# Mutating an antibody Fv against an AraC family regulator

The target is an AraC family transcriptional regulator from Alphaproteobacteria, possibly a single domain of it: MGTVCEAIYADPADPRGSEAWGAELGMSGRTLARRFEAELGMSFRSWRRRLRLFKAIELLGGGMDVTQTAMELGYGSSSAFIYAFRTDMGCGPQTYMRGRMMSLVTR

The starting Fv, numbered sequentially along each chain: VH: EVQLVESGGGLVQPGGSLRLSCATSGYTDDDPQTHWMRQAPGKGLEWVAGIWDFIGIISYADSVKGRFTISVDKSKNTLYLQMNSLRAEDTAVYYCARLEAEVEGYEIIETVVWGQGTLVTVSS VL: DIQMTQSPSSLSASVGDRVTITCRASQDIFYFLNWYQQKPGKAPKLLIYYASNLASGVPSRFSGSGSGTDYTLTISSLQPEDFATYYCQQPDGRVRTFGAGTKVEIK

Here is the predicted structure of the unmutated complex.
Amino acid sequence: MGTVCEAIYADPADPRGSEAWGAELGMSGRTLARRFEAELGMSFRSWRRRLRLFKAIELLGGGMDVTQTAMELGYGSSSAFIYAFRTDMGCGPQTYMRGRMMSLVTR
Amino acid sequence: EVQLVESGGGLVQPGGSLRLSCATSGYTDDDPQTHWMRQAPGKGLEWVAGIWDFIGIISYADSVKGRFTISVDKSKNTLYLQMNSLRAEDTAVYYCARLEAEVEGYEIIETVVWGQGTLVTVSS
Amino acid sequence: DIQMTQSPSSLSASVGDRVTITCRASQDIFYFLNWYQQKPGKAPKLLIYYASNLASGVPSRFSGSGSGTDYTLTISSLQPEDFATYYCQQPDGRVRTFGAGTKVEIK
């Protein structure tokens, strides 16, 4: 599973799911999913969502706009990315970054 | 398939306490959003509290802040609502709900699962 | 907190009628608006999420639209099973709010 994690870390937009990665590694998608969960302690889908969220915060913090960030992370649109971000964070990426920037300014 | 079962409702006097449980069965996402909602008899729906477990954030409706505590025990797949200092206006059917959202490319898929509810009656 | 004003509070309609229910938010909610259906003695059922997306298993006669502060649920041809109470809900931010509900009754 280290190969899968390294590839996705290098390219968070990689669209390959468990079946595609299983085919790449010579095993069934079910077998890969089971091994991934056993080794990483969470599902492949949850792990990738966590990675993408943390990368989103990093990219936005570095000044990348919301649209470009969405594309870098494999979302088809800014709306899809904003929805995912709000679902996980409880607020949108622009609101999150505005609050963070205000904190930096007042310190 | 995910199922939610609430328990712990009942009759309690004003000022009393009650703990509601919401047991989850079936396959579940590792980082769900989980919520408590309530509905007073003959009234509309009201959101009570929620957990965004992935980022460790908890939020409450103003009407219950300081009196209610939401928590989750991941080892038991169980959501709790500790209700203290209960009032007559807290009388309601309490529902737990679990939200899962999936975003792949352009597709947004949201699934919300509700329990069947547990009745809490706060009366002298 | 975001206030949700739902109208009408009730309506009477016949099978086959086109029914429209509106929901107005106290501020822009950027399409983060869900619609629920509730029948007596039952838990609510998600109909529409993100303003216009049909939930799994929901008939195509249900549709959602709107933007900004104003959103609409439409039932294109009312069926006997559609007599219920309908709620809008804004899931935006970390405080959720419901509209007061619209009861759809047989004329």

All structures and outcomes here come from comparing computer predictions, and none has been measured.

## The light-chain loops

Light Arg96 has no steady contact with the target. Is R96W bad news for predicted binding?

No, it is good news, and this mutant becomes the working design. Trp96 makes no steady contact either, but heavy Ala101 and Val103 now pack against target Tyr83, and heavy Phe54 gains a backbone hydrogen bond to target Arg50. The benefit seems indirect, perhaps through the seating of the loops.

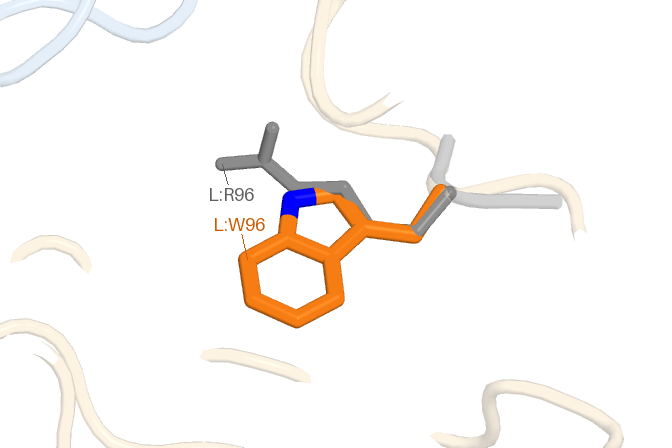
Light R96W has no target residue near enough to draw; in close-ups the old side chain is gray, the new one orange and the target blue. Throughout, dashed lines are the polar contacts of just the one model drawn; the discussion ignores those that don't recur across predictions.

Light Asp92 rests against target Arg86. Which is predicted to bind more tightly, the D92E mutant or the working design?

They look equivalent, so Asp92 stays. The longer glutamate hydrogen-bonds to target Thr95, but hydrogen bonds to target Ser46 and Gly90 disappear elsewhere, which may cancel the gain.

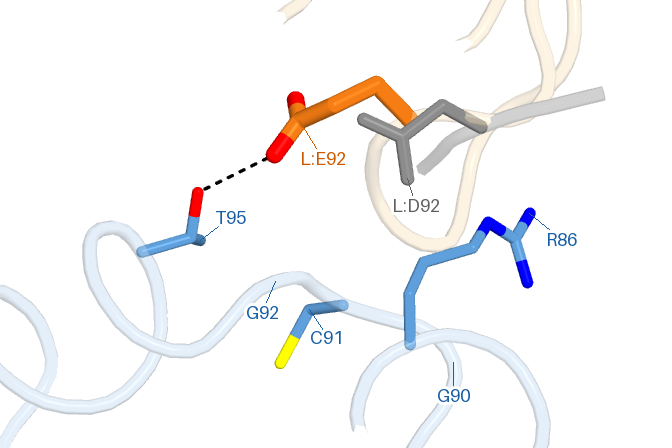
Light D92E beside target Arg86, Gly90 and Thr95.

Light Phe32 lies against target Ile82 and Arg86, and light Tyr50 against target Tyr83. Is F32M with Y50R predicted to be favourable?

No, it is highly unfavourable, and the complex cannot be placed reliably. Both rings probably suit this partly hydrophobic helix face, though their roles are not separated here.

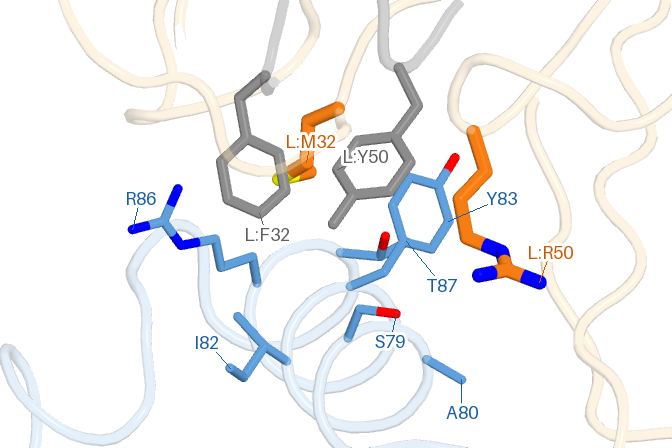
Light F32M and Y50R near target Ile82, Tyr83 and Arg86.

## Heavy position 54 and the light-chain contacts

Heavy Phe54 nestles among target Arg49, Arg50, Leu53 and Asp88, while light Tyr50 meets target Tyr83. Does heavy F54Y with light Y50R impair predicted binding?

Yes, severely, and again no dependable arrangement emerges. Suspicion falls on the recurring Y50R, which brings positive charge to an arginine-rich target.

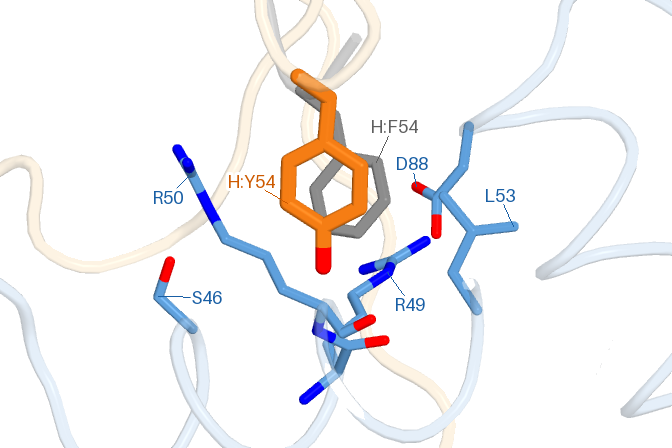
Heavy F54Y near target Arg49, Arg50, Leu53 and Asp88.

Heavy F54Y now comes with light D92N, replacing the aspartate against target Arg86. Is this bad news for modelled binding?

It is neither good nor bad, and the working design stands. Heavy Tyr54 still packs on target Arg50 and Leu53, and light Asn92 hydrogen-bonds to target Arg86. Tyrosine thus appears tolerable, strengthening the case against light Y50R.

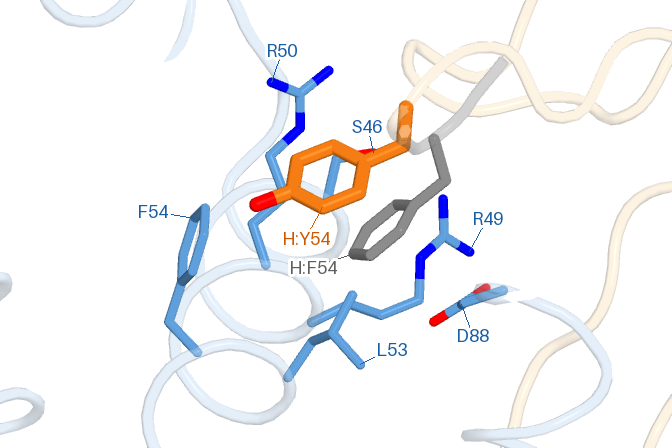
Heavy F54Y beside target Arg50 and Leu53.

Heavy F54S replaces the ring by target Arg50 and Leu53, and light D92I the acid by target Arg86. Is the mutant or the working design expected to bind more tightly?

The working design, by far; the mutant has no trustworthy docking. Serine may offer too little nonpolar surface, but the isoleucine could also be responsible.

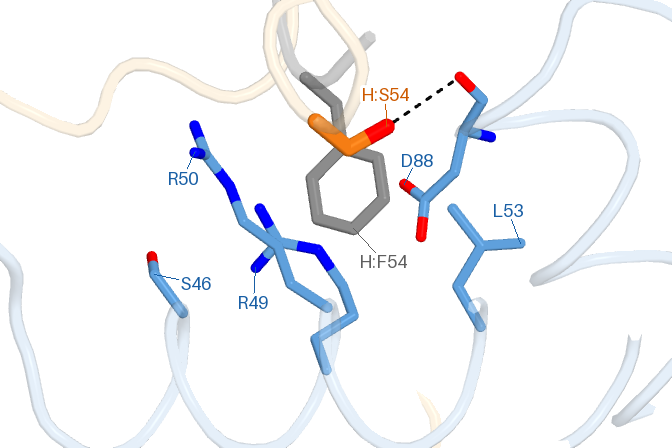
Heavy F54S near target Arg50, Leu53 and Asp88.

## The heavy-chain loops

Heavy Asp29 has no steady contact, whereas heavy Val103 sits among target Tyr75, Ala80, Tyr83 and Ala84. Is D29L with V103P favourable in the prediction?

No, it is much worse. Heavy Leu29 only grazes target Arg45, and heavy Pro103 only grazes target Arg45 and Tyr75. Proline may bend the loop away from the hydrophobic patch that valine fills.

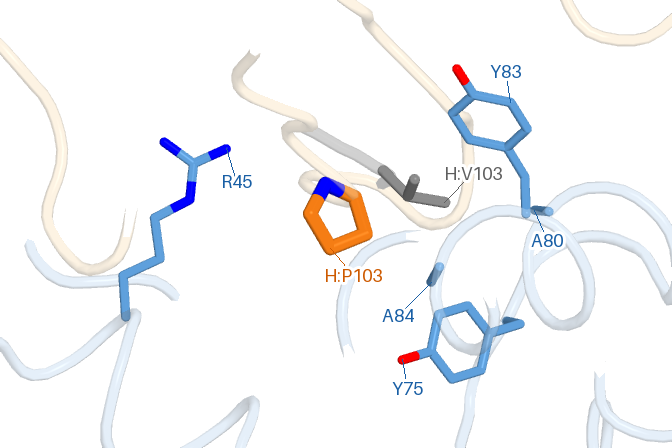
Heavy V103P near target Tyr75, Ala80, Tyr83 and Ala84.

Heavy Phe54 packs around target Arg50, and heavy Leu99 just brushes target Thr87. Does F54L with L99E impair predicted binding?

No, it improves it, and both mutations enter the working design. Heavy Leu54 retains packing with target Arg50, Leu53 and Asp88, while heavy Glu99 forms a salt bridge with target Arg86. That charge pair is a plausible cause, though neither mutation is tested alone.

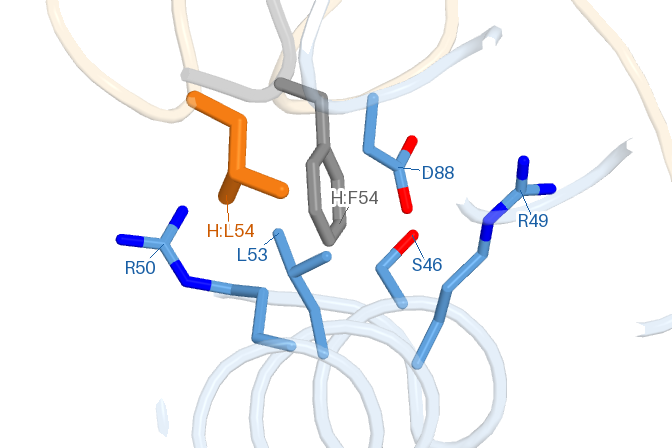
Heavy F54L beside target Arg50, Leu53 and Asp88.

Heavy Trp52 covers target Met89 and Gly90. Is W52E bad news for predicted binding?

Yes, very bad, leaving the binder's position uncertain. A small, charged side chain presumably cannot replace a broad ring over methionine and exposed backbone.

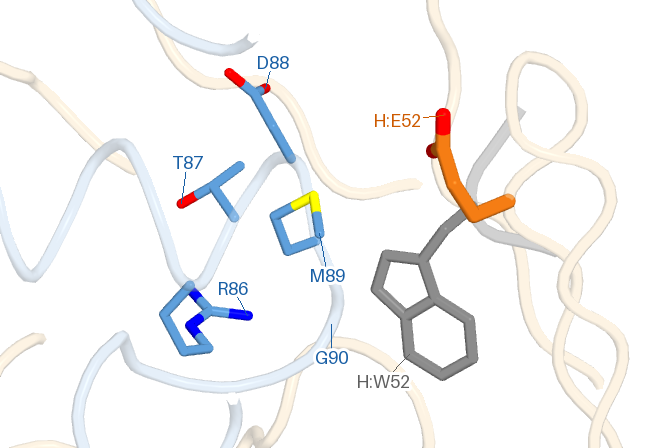
Heavy W52E, overlaid on the earlier pose, near target Met89 and Gly90.

Heavy Leu54 touches target Arg50, Leu53 and Asp88, and heavy Tyr106 touches target Gly76. Which should bind more tightly in the model, the L54V and Y106D mutant or the working design?

The mutant, which becomes the working design. Heavy Val54 packs only on target Arg50, and heavy Asp106 still meets target Gly76. The contacts do not explain the gain, although extra negative charge may suit this basic surface.

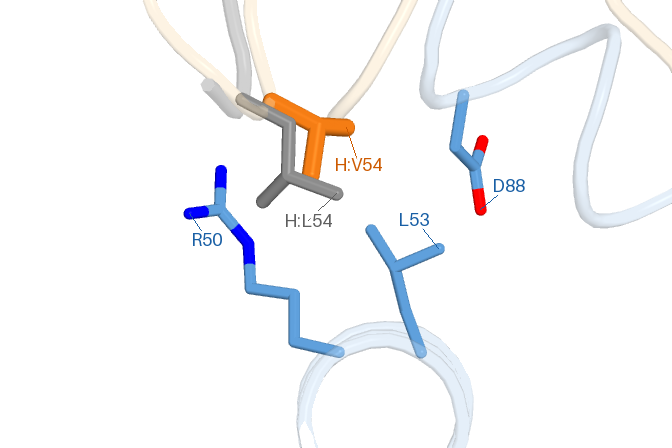
Heavy L54V near target Arg50, Leu53 and Asp88.

## Around the target's Arg86 and Gly90

Heavy Ala101 packs against target Tyr83 and Thr87, with a backbone hydrogen bond to target Arg49. Light Gly93 bonds backbone to backbone with target Gly90. Is heavy A101G with light G93S predicted to be favourable?

No, it is unfavourable. Heavy Gly101 keeps the hydrogen bond but loses the packing, and light Ser93 merely skims target Gly90 and Cys91. Either the missing methyl or the lost backbone bond could account for this.

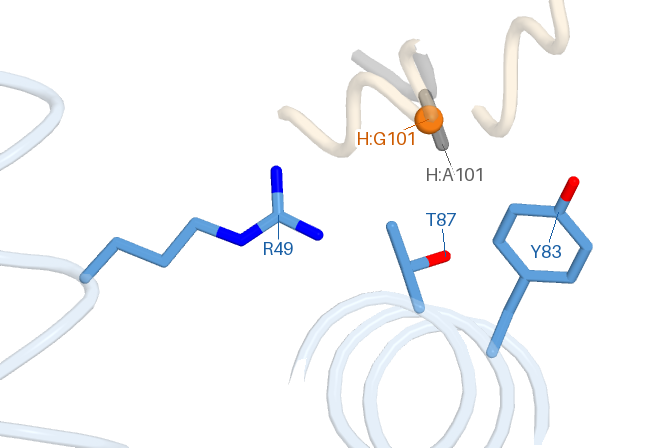
Heavy A101G near target Arg49, Tyr83 and Thr87.

Heavy Trp52 lies over target Met89 and Gly90, and heavy Val54 against target Arg50. Does W52L with V54R impair modelled binding?

Yes, greatly. Heavy Leu52 keeps only target Met89. Heavy Arg54 hydrogen-bonds to the backbone of target Asp88 but puts positive charge beside target Arg50, which loses its salt bridge to heavy Asp31. Repulsion and reduced packing may both contribute.

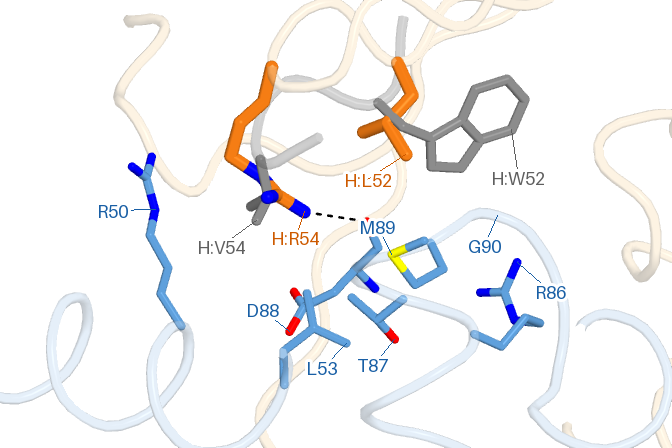
Heavy W52L and V54R near target Arg50, Asp88, Met89 and Gly90.

Light Pro91 rests on target Arg86. Is P91D bad news for predicted binding?

Yes, very bad, with no reliable complex. Although an acid might pair with arginine, proline may be needed to shape the loop, and heavy Glu99 already supplies a partner.

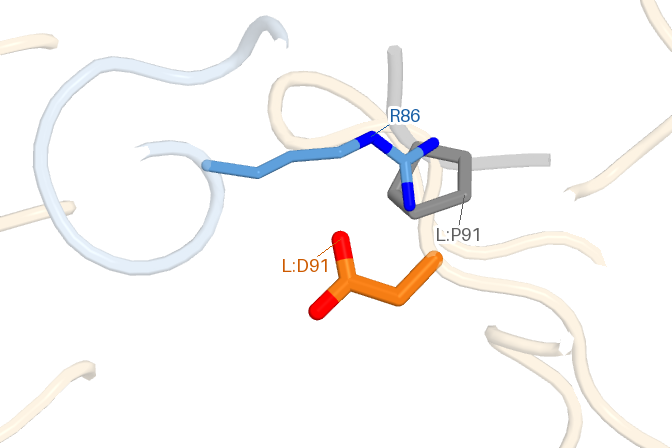
Light P91D beside target Arg86.

## The first heavy loop and third light loop

Heavy Asp30 hydrogen-bonds to the backbone of target Ser43 but lies near the like-charged target Glu37. Is the D30N mutant or the working design predicted to bind more tightly?

Neither, so Asp30 stays. Asparagine removes the repulsion and hydrogen-bonds to target Arg45 instead, apparently an even trade.

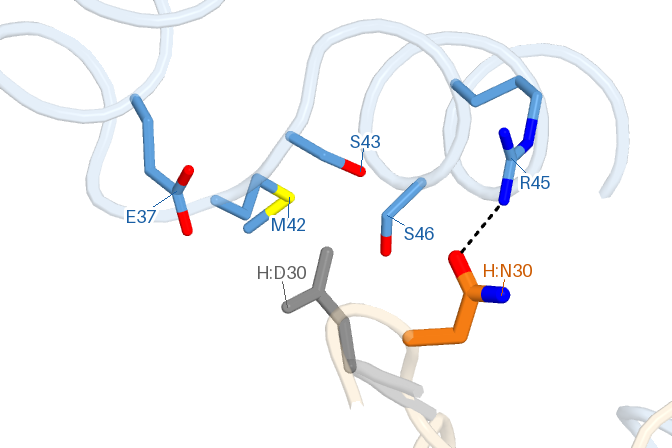
Heavy D30N near target Glu37, Ser43 and Arg45.

Heavy Asp30 bonds to target Ser43, and light Asp92 now bonds to target Gly92 and Thr95. Is heavy D30Y with light D92W favourable for predicted binding?

It is neutral and is not kept. Heavy Tyr30 has no steady contact, while light Trp92 packs on target Gly92 and light Pro91 gains a backbone bond to target Arg86. Neither aspartate seems essential.

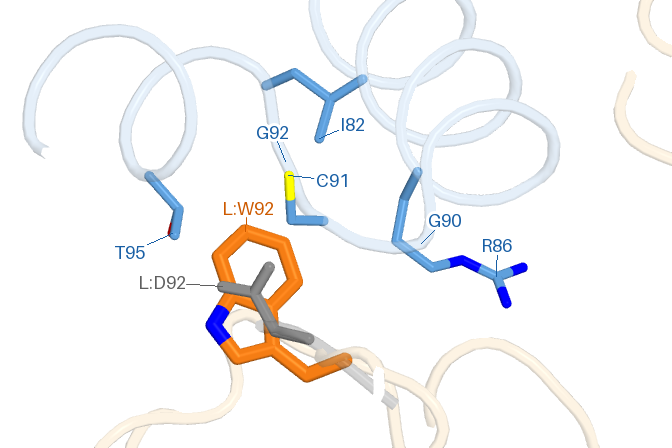
Light D92W near target Arg86, Gly92 and Thr95.

Heavy Asp31 forms a salt bridge with target Arg50, and light Arg94 hydrogen-bonds to the backbone of target Met89 and Gly90. Does heavy D31N with light R94F impair predicted binding?

Yes, markedly. Heavy Asn31 keeps a hydrogen bond to target Arg50, and light Phe94 packs on target Met89 and Gly90 without bonding to them. Losing the charge pair, the backbone bonds or both is the likely cost.

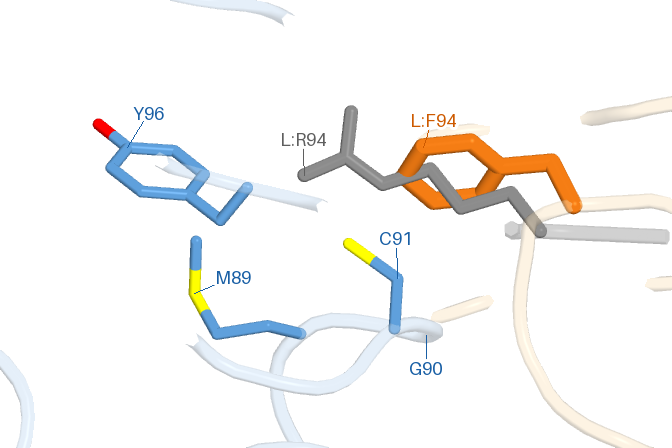
Light R94F beside target Met89 and Gly90.

## The third heavy loop and light position 50

Heavy Glu102 lightly touches target Arg45 and Arg49, and light Tyr50 packs against target Ser79 and Tyr83. Is heavy E102D with light Y50T bad news for modelled binding?

Yes, very bad. Heavy Asp102 gains a salt bridge with target Arg45, but heavy Glu104 loses its bridge to target Arg48. Light Thr50 hardly reaches target Tyr83, and light Phe32 loses that contact, again suggesting that light position 50 needs its ring.

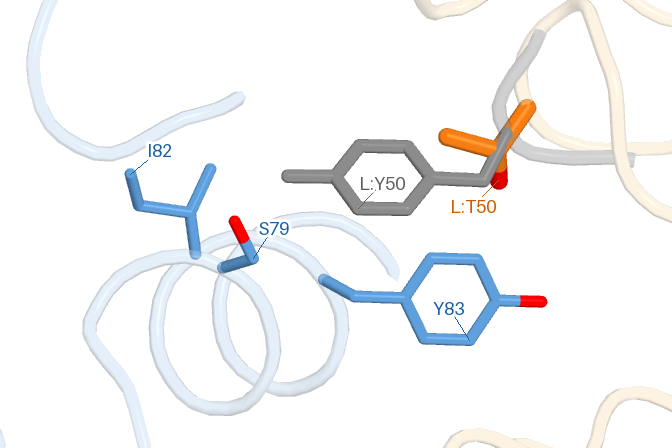
Light Y50T near target Ser79, Ile82 and Tyr83.

Heavy Glu102 skirts target Arg45 and Arg49, while heavy Thr111 has no steady contact. Which is expected to bind more tightly, the E102K and T111I mutant or the working design?

The working design, by a wide margin; the mutant cannot be positioned with confidence. Lysine is probably repelled by the arginines, though an effect of isoleucine on the loop is possible.

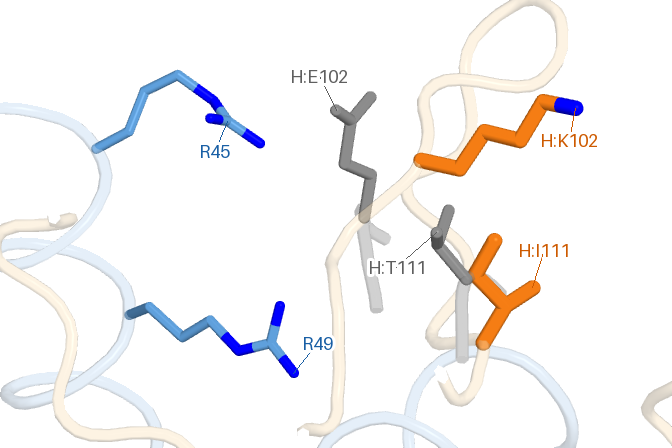
Heavy E102K and T111I, overlaid on the earlier pose, with target Arg45 and Arg49.

## What the target wants

The best design carries light R96W and heavy F54V, L99E and Y106D. It is predicted to bind far better than the start, with moderate confidence in its interface: VH: EVQLVESGGGLVQPGGSLRLSCATSGYTDDDPQTHWMRQAPGKGLEWVAGIWDVIGIISYADSVKGRFTISVDKSKNTLYLQMNSLRAEDTAVYYCAREEAEVEGDEIIETVVWGQGTLVTVSS VL: DIQMTQSPSSLSASVGDRVTITCRASQDIFYFLNWYQQKPGKAPKLLIYYASNLASGVPSRFSGSGSGTDYTLTISSLQPEDFATYYCQQPDGRVWTFGAGTKVEIK

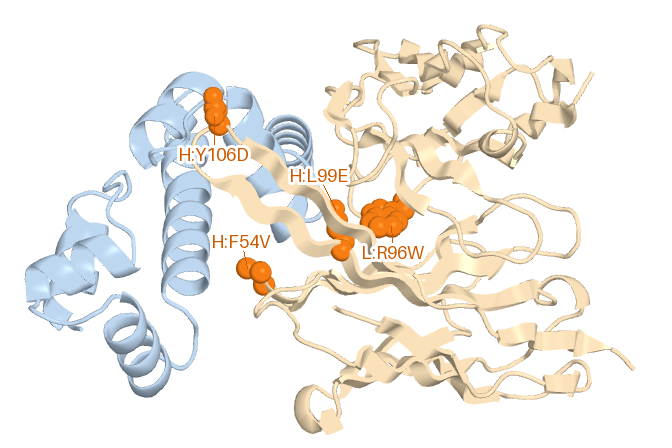
The final complex, with the target pale blue, the binder pale orange and the changed side chains as orange spheres.

The predictions favor acids facing the target's arginines: heavy Asp31 at Arg50, heavy Glu99 at Arg86 and heavy Glu104 at Arg48. They also favor close packing around target Tyr83 and its neighbours, from the light Phe32 and Tyr50 rings and the compact heavy Ala101 and Val103. At target Met89 and Gly90, they favor the broad heavy Trp52 and the backbone bonds of light Gly93 and Arg94. Much of this support comes from paired mutations, so individual roles remain inferred.

Heavy position 54 appears to suit a hydrophobic side chain, and valine is enough. Away from direct contact, tryptophan is preferred to arginine at light 96. Heavy 30 and light 92 accept several replacements without gain.

The predictions argue against new positive charge at heavy 54, heavy 102 or light 50, and against proline at heavy 103. Nor do acids help everywhere: putting one in place of heavy Trp52 or light Pro91 sharply weakens predicted binding.